# Mutating a nanobody against a RelE/ParE family toxin

The target was a type II toxin-antitoxin system RelE/ParE family toxin.

Target sequence: MYSLEVERSCEAVIRKRCKKNKVLREALEKKIKQVLVNPHAFKPLRAPLENTWRVHILGSFVLIYDIDEKRKVVRLLKFAHHDEAYD

Starting nanobody (VHH), numbered sequentially along the chain: QVQLQESGGGLVQTGGSLRLSCKASGRTLSTYALAWSRQAPGKQREFVASIYWNSPATYYSGSVKGRFTVSRDNAKETVYLQMNDLKPEDSAVYYCAAGKDFLEFLYPSPDIYWGRGTQVTVSS

Structure prediction before any mutation:
Amino acid sequence: MYSLEVERSCEAVIRKRCKKNKVLREALEKKIKQVLVNPHAFKPLRAPLENTWRVHILGSFVLIYDIDEKRKVVRLLKFAHHDEAYD
Amino acid sequence: QVQLQESGGGLVQTGGSLRLSCKASGRTLSTYALAWSRQAPGKQREFVASIYWNSPATYYSGSVKGRFTVSRDNAKETVYLQMNDLKPEDSAVYYCAAGKDFLEFLYPSPDIYWGRGTQVTVSS
């Protein structure tokens, strides 16, 4: 099982979006648990986001992460609305 | 109902190490995630690390990236934070917290139980 690290900019967005949205929070929590069990099971991204993966949350949001295999750590890099995620 | 008591804070030099302890008590501890958060003067409280009482999964803020380790001893009802390679920016009051899941520690939630805090000061 992988440990989780959350980048500070990603943490700030999660905090803002989940503050009063229990449905989003619960969906995000469930998806993060799935990622930690098997982080390679989800869709990898292509350049310039090579070595990153993405998952969808409630169809509206995207969570982007990378994997540090040496430390067995998943790092959450970005949490964004679908329309903003791939700037 | 959850009661939390932190200990192990103090003064330490840059590059040093310190271990914080949080004694937790309550009849439903197994249903909680336990966390460490910290607050420096003039700043918002920030999440540091979390561990579930009944799972090996651990969660860390990127701000502590590989320097801190959270652990637990269920028999002693104690959660630990091992802090290595300490830096002056790590100086803060460190709080033990209990909540439903680790995401609750990333936003202000009234359902979180908080300890009284322990001061960690890292001198340059």

All structures and binding outcomes here were computed, and none was checked by experiment.

## Step 1: Tyr59 to Arg

Mutating the binder's Tyr59 to Arg brought a predicted loss in binding relative to the parent, the best design so far. This CDR2 tyrosine had packed against the target's Leu4 and Leu36. With arginine, no reliable complex was modelled, perhaps because a charged group suited those greasy leucines poorly.

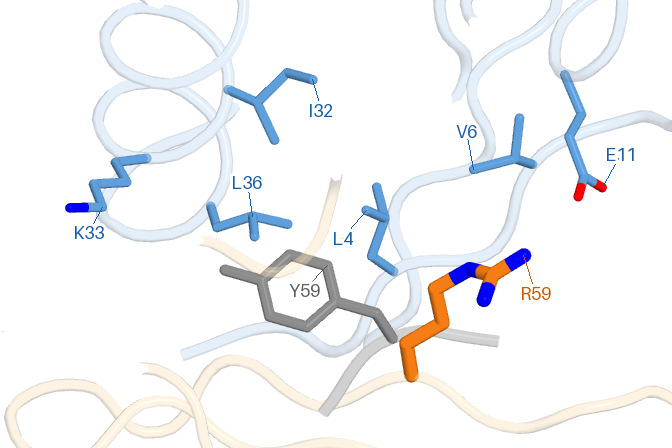
Tyr59 to Arg near target Leu4 and Leu36, with the old side chain gray, the new one orange and target residues blue. Only one of the repeated predictions is pictured each time, with dashes for its possible hydrogen bonds; some don't hold up in repeat predictions, and the text doesn't count them.

## Step 2: Lys100 to Tyr

Carrying Lys100 to Tyr in CDR3, the binder was predicted to interact more weakly than the parent. The lysine had made no stable contact with the target, and the mutant's placement was uncertain, so the contacts did not explain the loss.

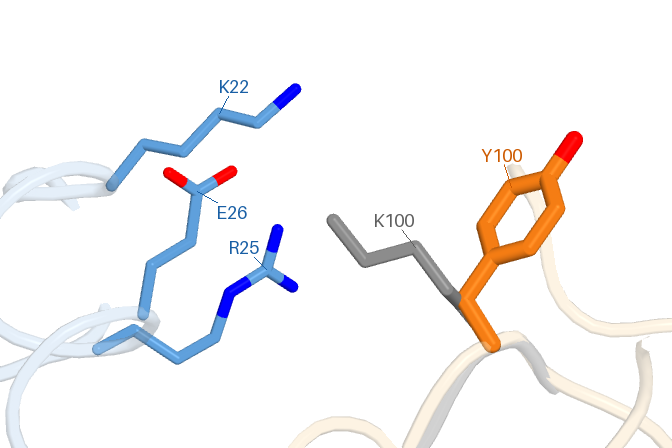
Lys100 to Tyr, with target Lys22, Arg25 and Glu26.

## Step 3: Tyr107 to Phe

Once Tyr107 to Phe was introduced in CDR3, the predicted interaction stayed about the same, and the parent was kept. Tyrosine had lain against the target's Arg15, Lys19 and Arg25, hydrogen bonding to the last. Lacking the hydroxyl, phenylalanine settled against Ile14, Cys18, Arg25, Leu28 and Glu29, while the binder's Phe102 lost touch with target Ile32. The new packing may have offset the losses.

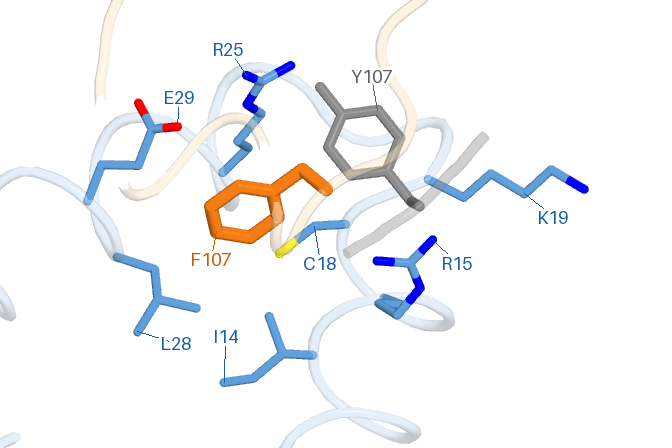
Tyr107 to Phe, with target Ile14, Arg15, Cys18, Lys19, Arg25, Leu28 and Glu29.

## Step 4: Leu103 to Tyr

Leu103 to Tyr yielded a binder expected to grip the target less firmly than the parent. The CDR3 leucine had rested on Arg25, Leu28 and Glu29 of a target helix. The mutant could not be placed with confidence, suggesting that a bulky, polar-tipped ring fitted this spot badly.

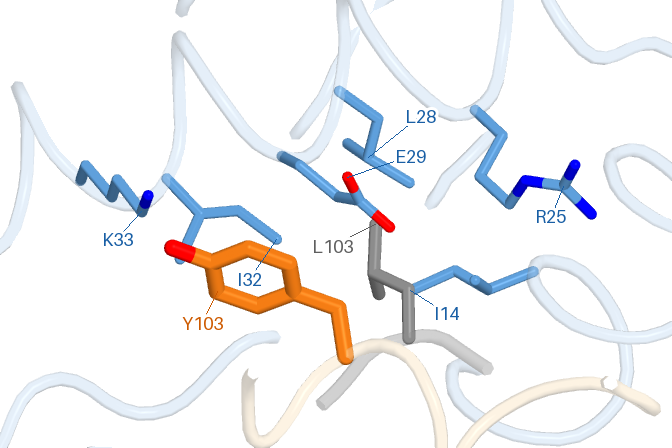
Leu103 to Tyr, with target Arg25, Leu28, Glu29 and Ile32.

## Step 5: Tyr52 to Met

Under Tyr52 to Met, the modelled interface became neither clearly stronger nor weaker. The CDR2 tyrosine had hydrogen bonded to target Glu29 and leaned on Lys33, whereas methionine made no lasting contact. Those interactions apparently contributed little, and the parent stayed.

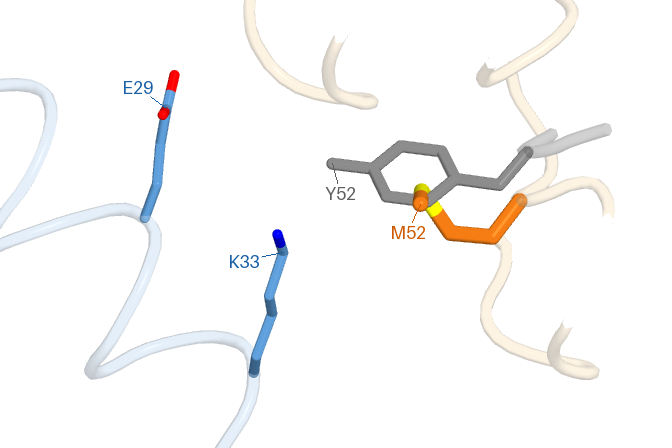
Tyr52 to Met, with target Glu29 and Lys33.

## Step 6: Tyr52 to His

Tyr52 to His was predicted to be roughly neutral for binding. The shorter ring also gave up target Glu29 and Lys33, and the binder's Asp101 stopped packing against Glu29. Position 52 again looked tolerant, but the mutation was not adopted.

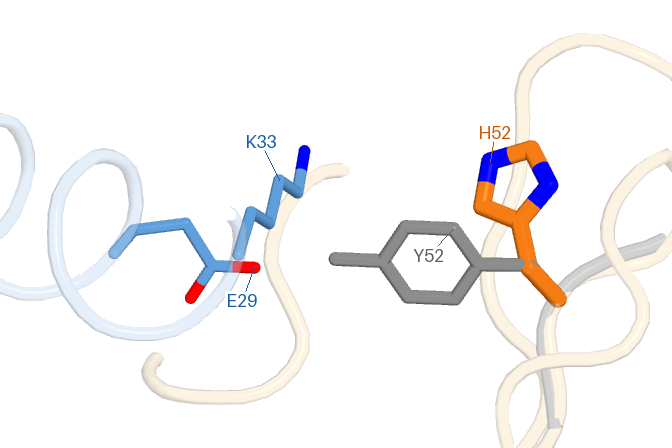
Tyr52 to His, with target Glu29 and Lys33.

## Step 7: Tyr59 to Val

The predicted consequence of Tyr59 to Val was a gain in binding, and this design became the parent. Valine kept the contact with target Leu4 but not with Leu36, so extra contact was not the cause. The binder's neighboring Thr58 and Tyr60 formed backbone hydrogen bonds with a target strand. Valine favors strand conformations and may have steadied this pairing while remaining nonpolar, unlike arginine.

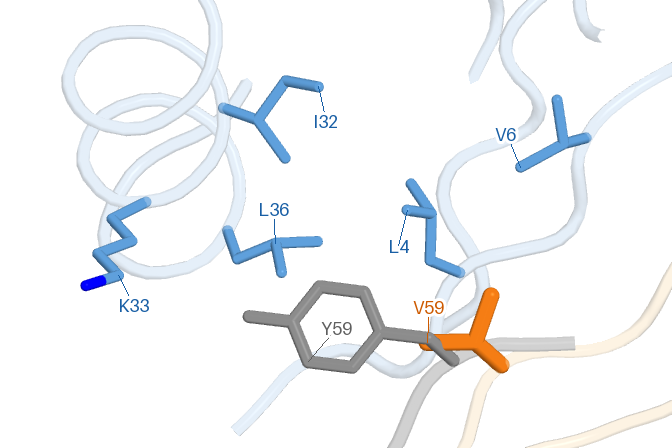
Tyr59 to Val, with target Leu4, Val6 and Leu36.

## Step 8: Phe102 to Asp

With Phe102 to Asp in CDR3, the computed interaction was weaker than the parent's. The ring had covered target Leu4 and Ile32, but aspartate, small and charged, made no consistent contact.

The rest of the loop shifted too. The binder's Leu103 traded target Leu28 for Lys33, and its Tyr107 gained a hydrogen bond to Glu29. Its Leu106 traded target Glu11 for Val6 and lost a backbone hydrogen bond to Arg15. Phe102 therefore seemed to anchor CDR3 on a hydrophobic patch.

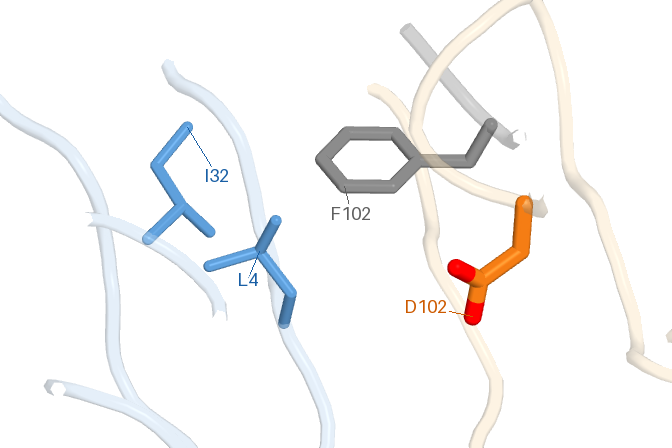
Phe102 to Asp, with target Leu4 and Ile32.

## Step 9: Leu103 to Arg

After Leu103 to Arg, the predicted interaction weakened sharply. In this parent, leucine had packed against target Leu28 and Glu29, and the mutant gave no dependable binding geometry. Although arginine can pair with glutamate, a long, charged side chain was probably a poor match beside the target's Leu28 and positive Arg25.

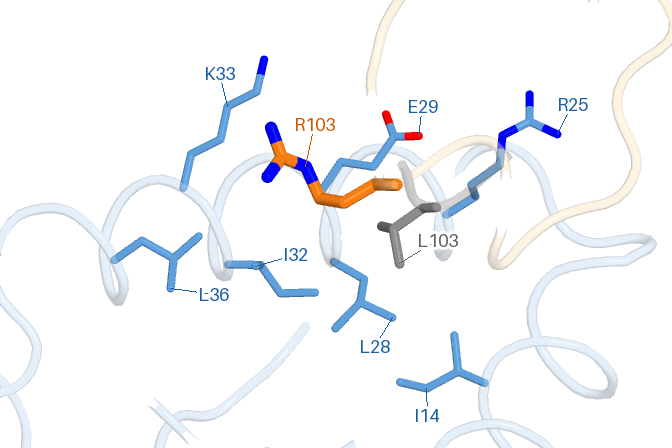
Leu103 to Arg, with target Arg25, Leu28, Glu29 and Ile32.

## Step 10: Ala57 to Val

Ala57 to Val produced a binder predicted to hold the target more firmly, and it became the parent. This CDR2 alanine had no persistent contact in the previous parent, while valine just grazed target Met1, Tyr2 and Leu36. Such light contact explained the gain only partly, and valine's preference for an extended backbone may also have helped.

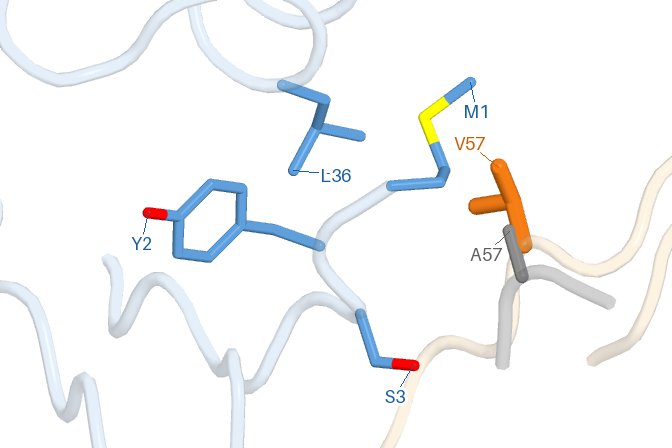
Ala57 to Val, with target Met1, Tyr2, Ser3 and Leu36.

## Step 11: Val59 to Ala

Under Val59 to Ala, the modelled interface became weaker, so valine was retained. Both residues touched target Leu4, but alanine offers less nonpolar surface and favors strands less. Together with the tyrosine and arginine results, this suggested that position 59 preferred a compact, branched hydrophobic residue.

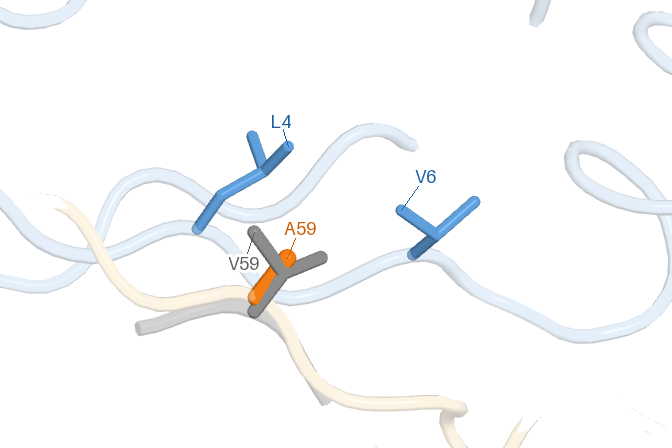
Val59 to Ala, with target Leu4 and Val6.

## Step 12: Thr58 to Ala

Applied to this parent, Thr58 to Ala in CDR2 was predicted to be about neutral and was not kept. The hydrogen bond to target Ser3 disappeared, while the backbone-to-backbone bond with Leu4 survived. The main chain seemed to matter more here than the hydroxyl.

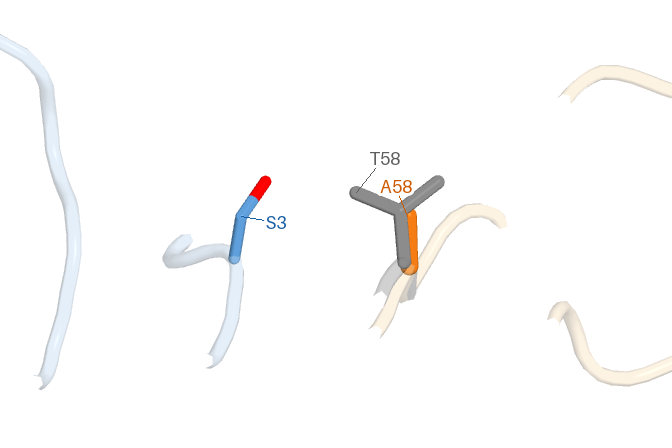
Thr58 to Ala, with target Ser3.

## Step 13: Tyr107 to Arg

Tyr107 to Arg meant a predicted loss in complex formation. Arginine still lay against target Arg15 and Lys19, but the packing and hydrogen bond with Arg25 gave way to a close approach of positive charges.

Elsewhere, the binder's Asp101 and Glu104 gained salt bridges to target Arg25, its Tyr52 gained contact with Lys33, and its Ser63 left Arg8. The gains did not compensate, plausibly because a positive residue now faced an already basic surface.

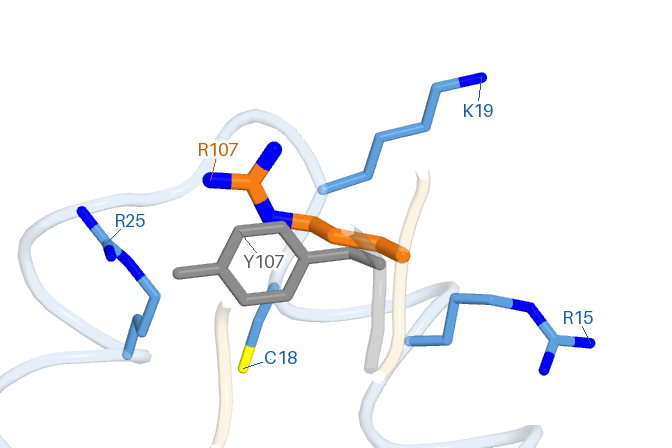
Tyr107 to Arg, with target Arg15, Cys18, Lys19 and Arg25.

## Step 14: Tyr107 to Phe

Carrying Tyr107 to Phe, now alongside Val57 and Val59, the binder was predicted to bind more weakly than the parent. Phenylalanine stayed on target Arg15 and Arg25 but lost Lys19 and the hydrogen bond. The binder's Leu103 also lost target Leu28, and its Leu106 lost Ile14. Unlike in step 3, the ring found no new packing, which may explain why the same mutation fared differently in another background.

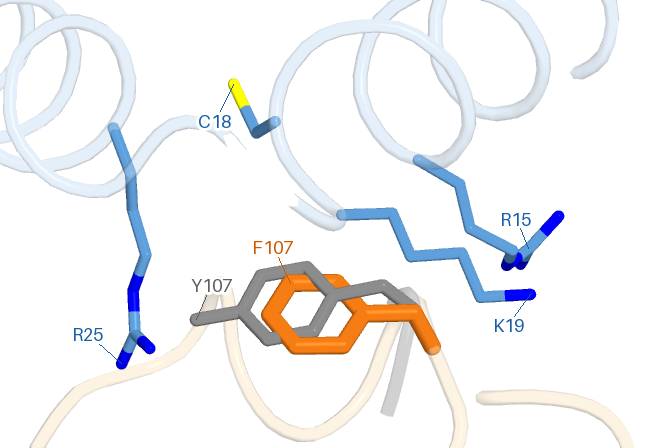
Tyr107 to Phe, with target Arg15, Cys18, Lys19 and Arg25.

## Step 15: Leu103 to Ile

Once Leu103 to Ile was introduced, the predicted interaction strengthened greatly, making this the new parent. Isoleucine kept leucine's contacts with target Leu28 and Glu29 and added Cys18 and Arg25. The binder's Asp101 formed a salt bridge to target Arg25, its Glu104 packed against the same arginine, and its Tyr52 met Lys33.

Leucine and isoleucine are isomers, so the difference presumably lay in shape. Branching closer to the backbone may have seated the side chain, and the loop with it, more snugly.

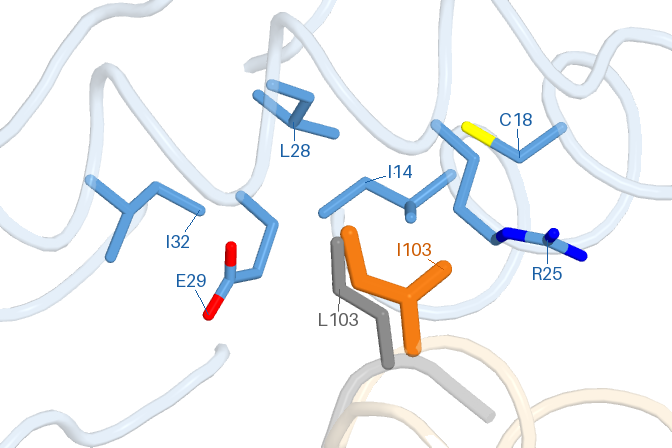
Leu103 to Ile, with target Cys18, Arg25, Leu28 and Glu29.

## Step 16: Ile103 to Val

Ile103 to Val yielded a binder expected to grip far less firmly than the parent. One carbon shorter, valine touched only target Glu29. The binder's Asp101 and Glu104 lost their hold on target Arg25, and its Tyr52 left Lys33, although its Val57 gained contact with Met1 and its Thr58 a hydrogen bond to Ser3. Branching alone was apparently insufficient without isoleucine's reach.

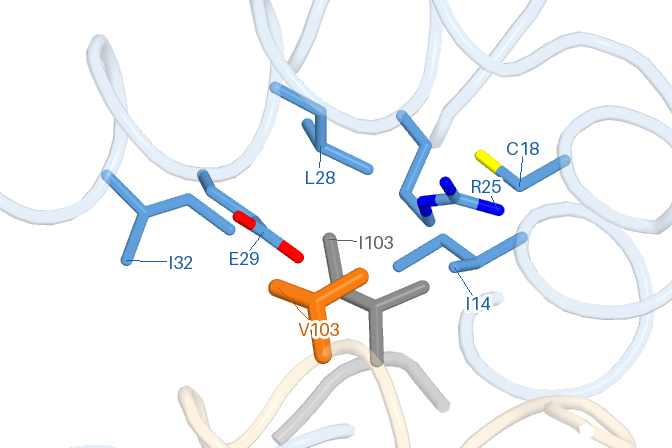
Ile103 to Val, with target Cys18, Arg25, Leu28 and Glu29.

## The best design and what the target favored

The best design came from step 15 and combined Ala57 to Val, Tyr59 to Val and Leu103 to Ile. It was predicted to bind far better than the start, with a confidently modelled interface.

Final sequence: QVQLQESGGGLVQTGGSLRLSCKASGRTLSTYALAWSRQAPGKQREFVASIYWNSPVTVYSGSVKGRFTVSRDNAKETVYLQMNDLKPEDSAVYYCAAGKDFIEFLYPSPDIYWGRGTQVTVSS

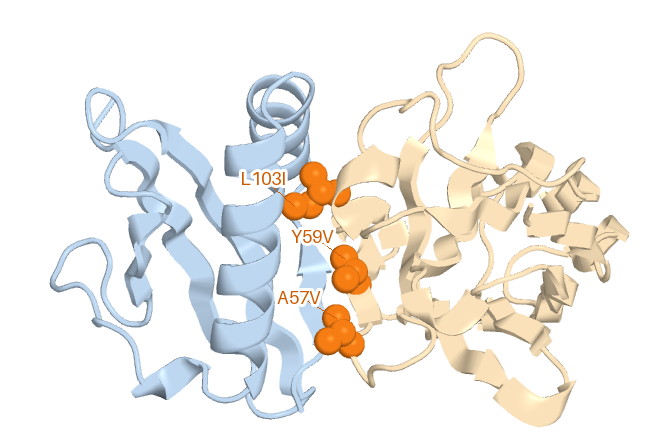
The whole final complex, with the target pale blue, the binder pale orange and side chains differing from the start as orange spheres.

Along the target's N-terminal strand, the predictions favored backbone pairing from binder residues 58, 60 and 62 to Leu4 and Val6. Valine did best at binder positions 57 and 59, against target Leu36 and Leu4 respectively. The side chains at 52 and 58 tolerated the substitutions tried.

On the target's helices, the predictions favored close-fitting hydrophobic residues from CDR3: Phe102 bridging target Ile32 and the strand's Leu4, and above all Ile103 among Cys18, Arg25, Leu28 and Glu29. Tyrosine remained the choice at binder position 107, beside target Arg15 and Lys19. The binder's Asp101 and Glu104 formed salt bridges with target Arg25, and its framework Glu46 with Arg8, though these acidic residues were never mutated.

The predictions argued against charge at binder positions 59, 102 and 103, a positive residue at 107, and tyrosine at 100. They also disfavored trimming 59 to alanine, or making 103 either bulkier or shorter than isoleucine.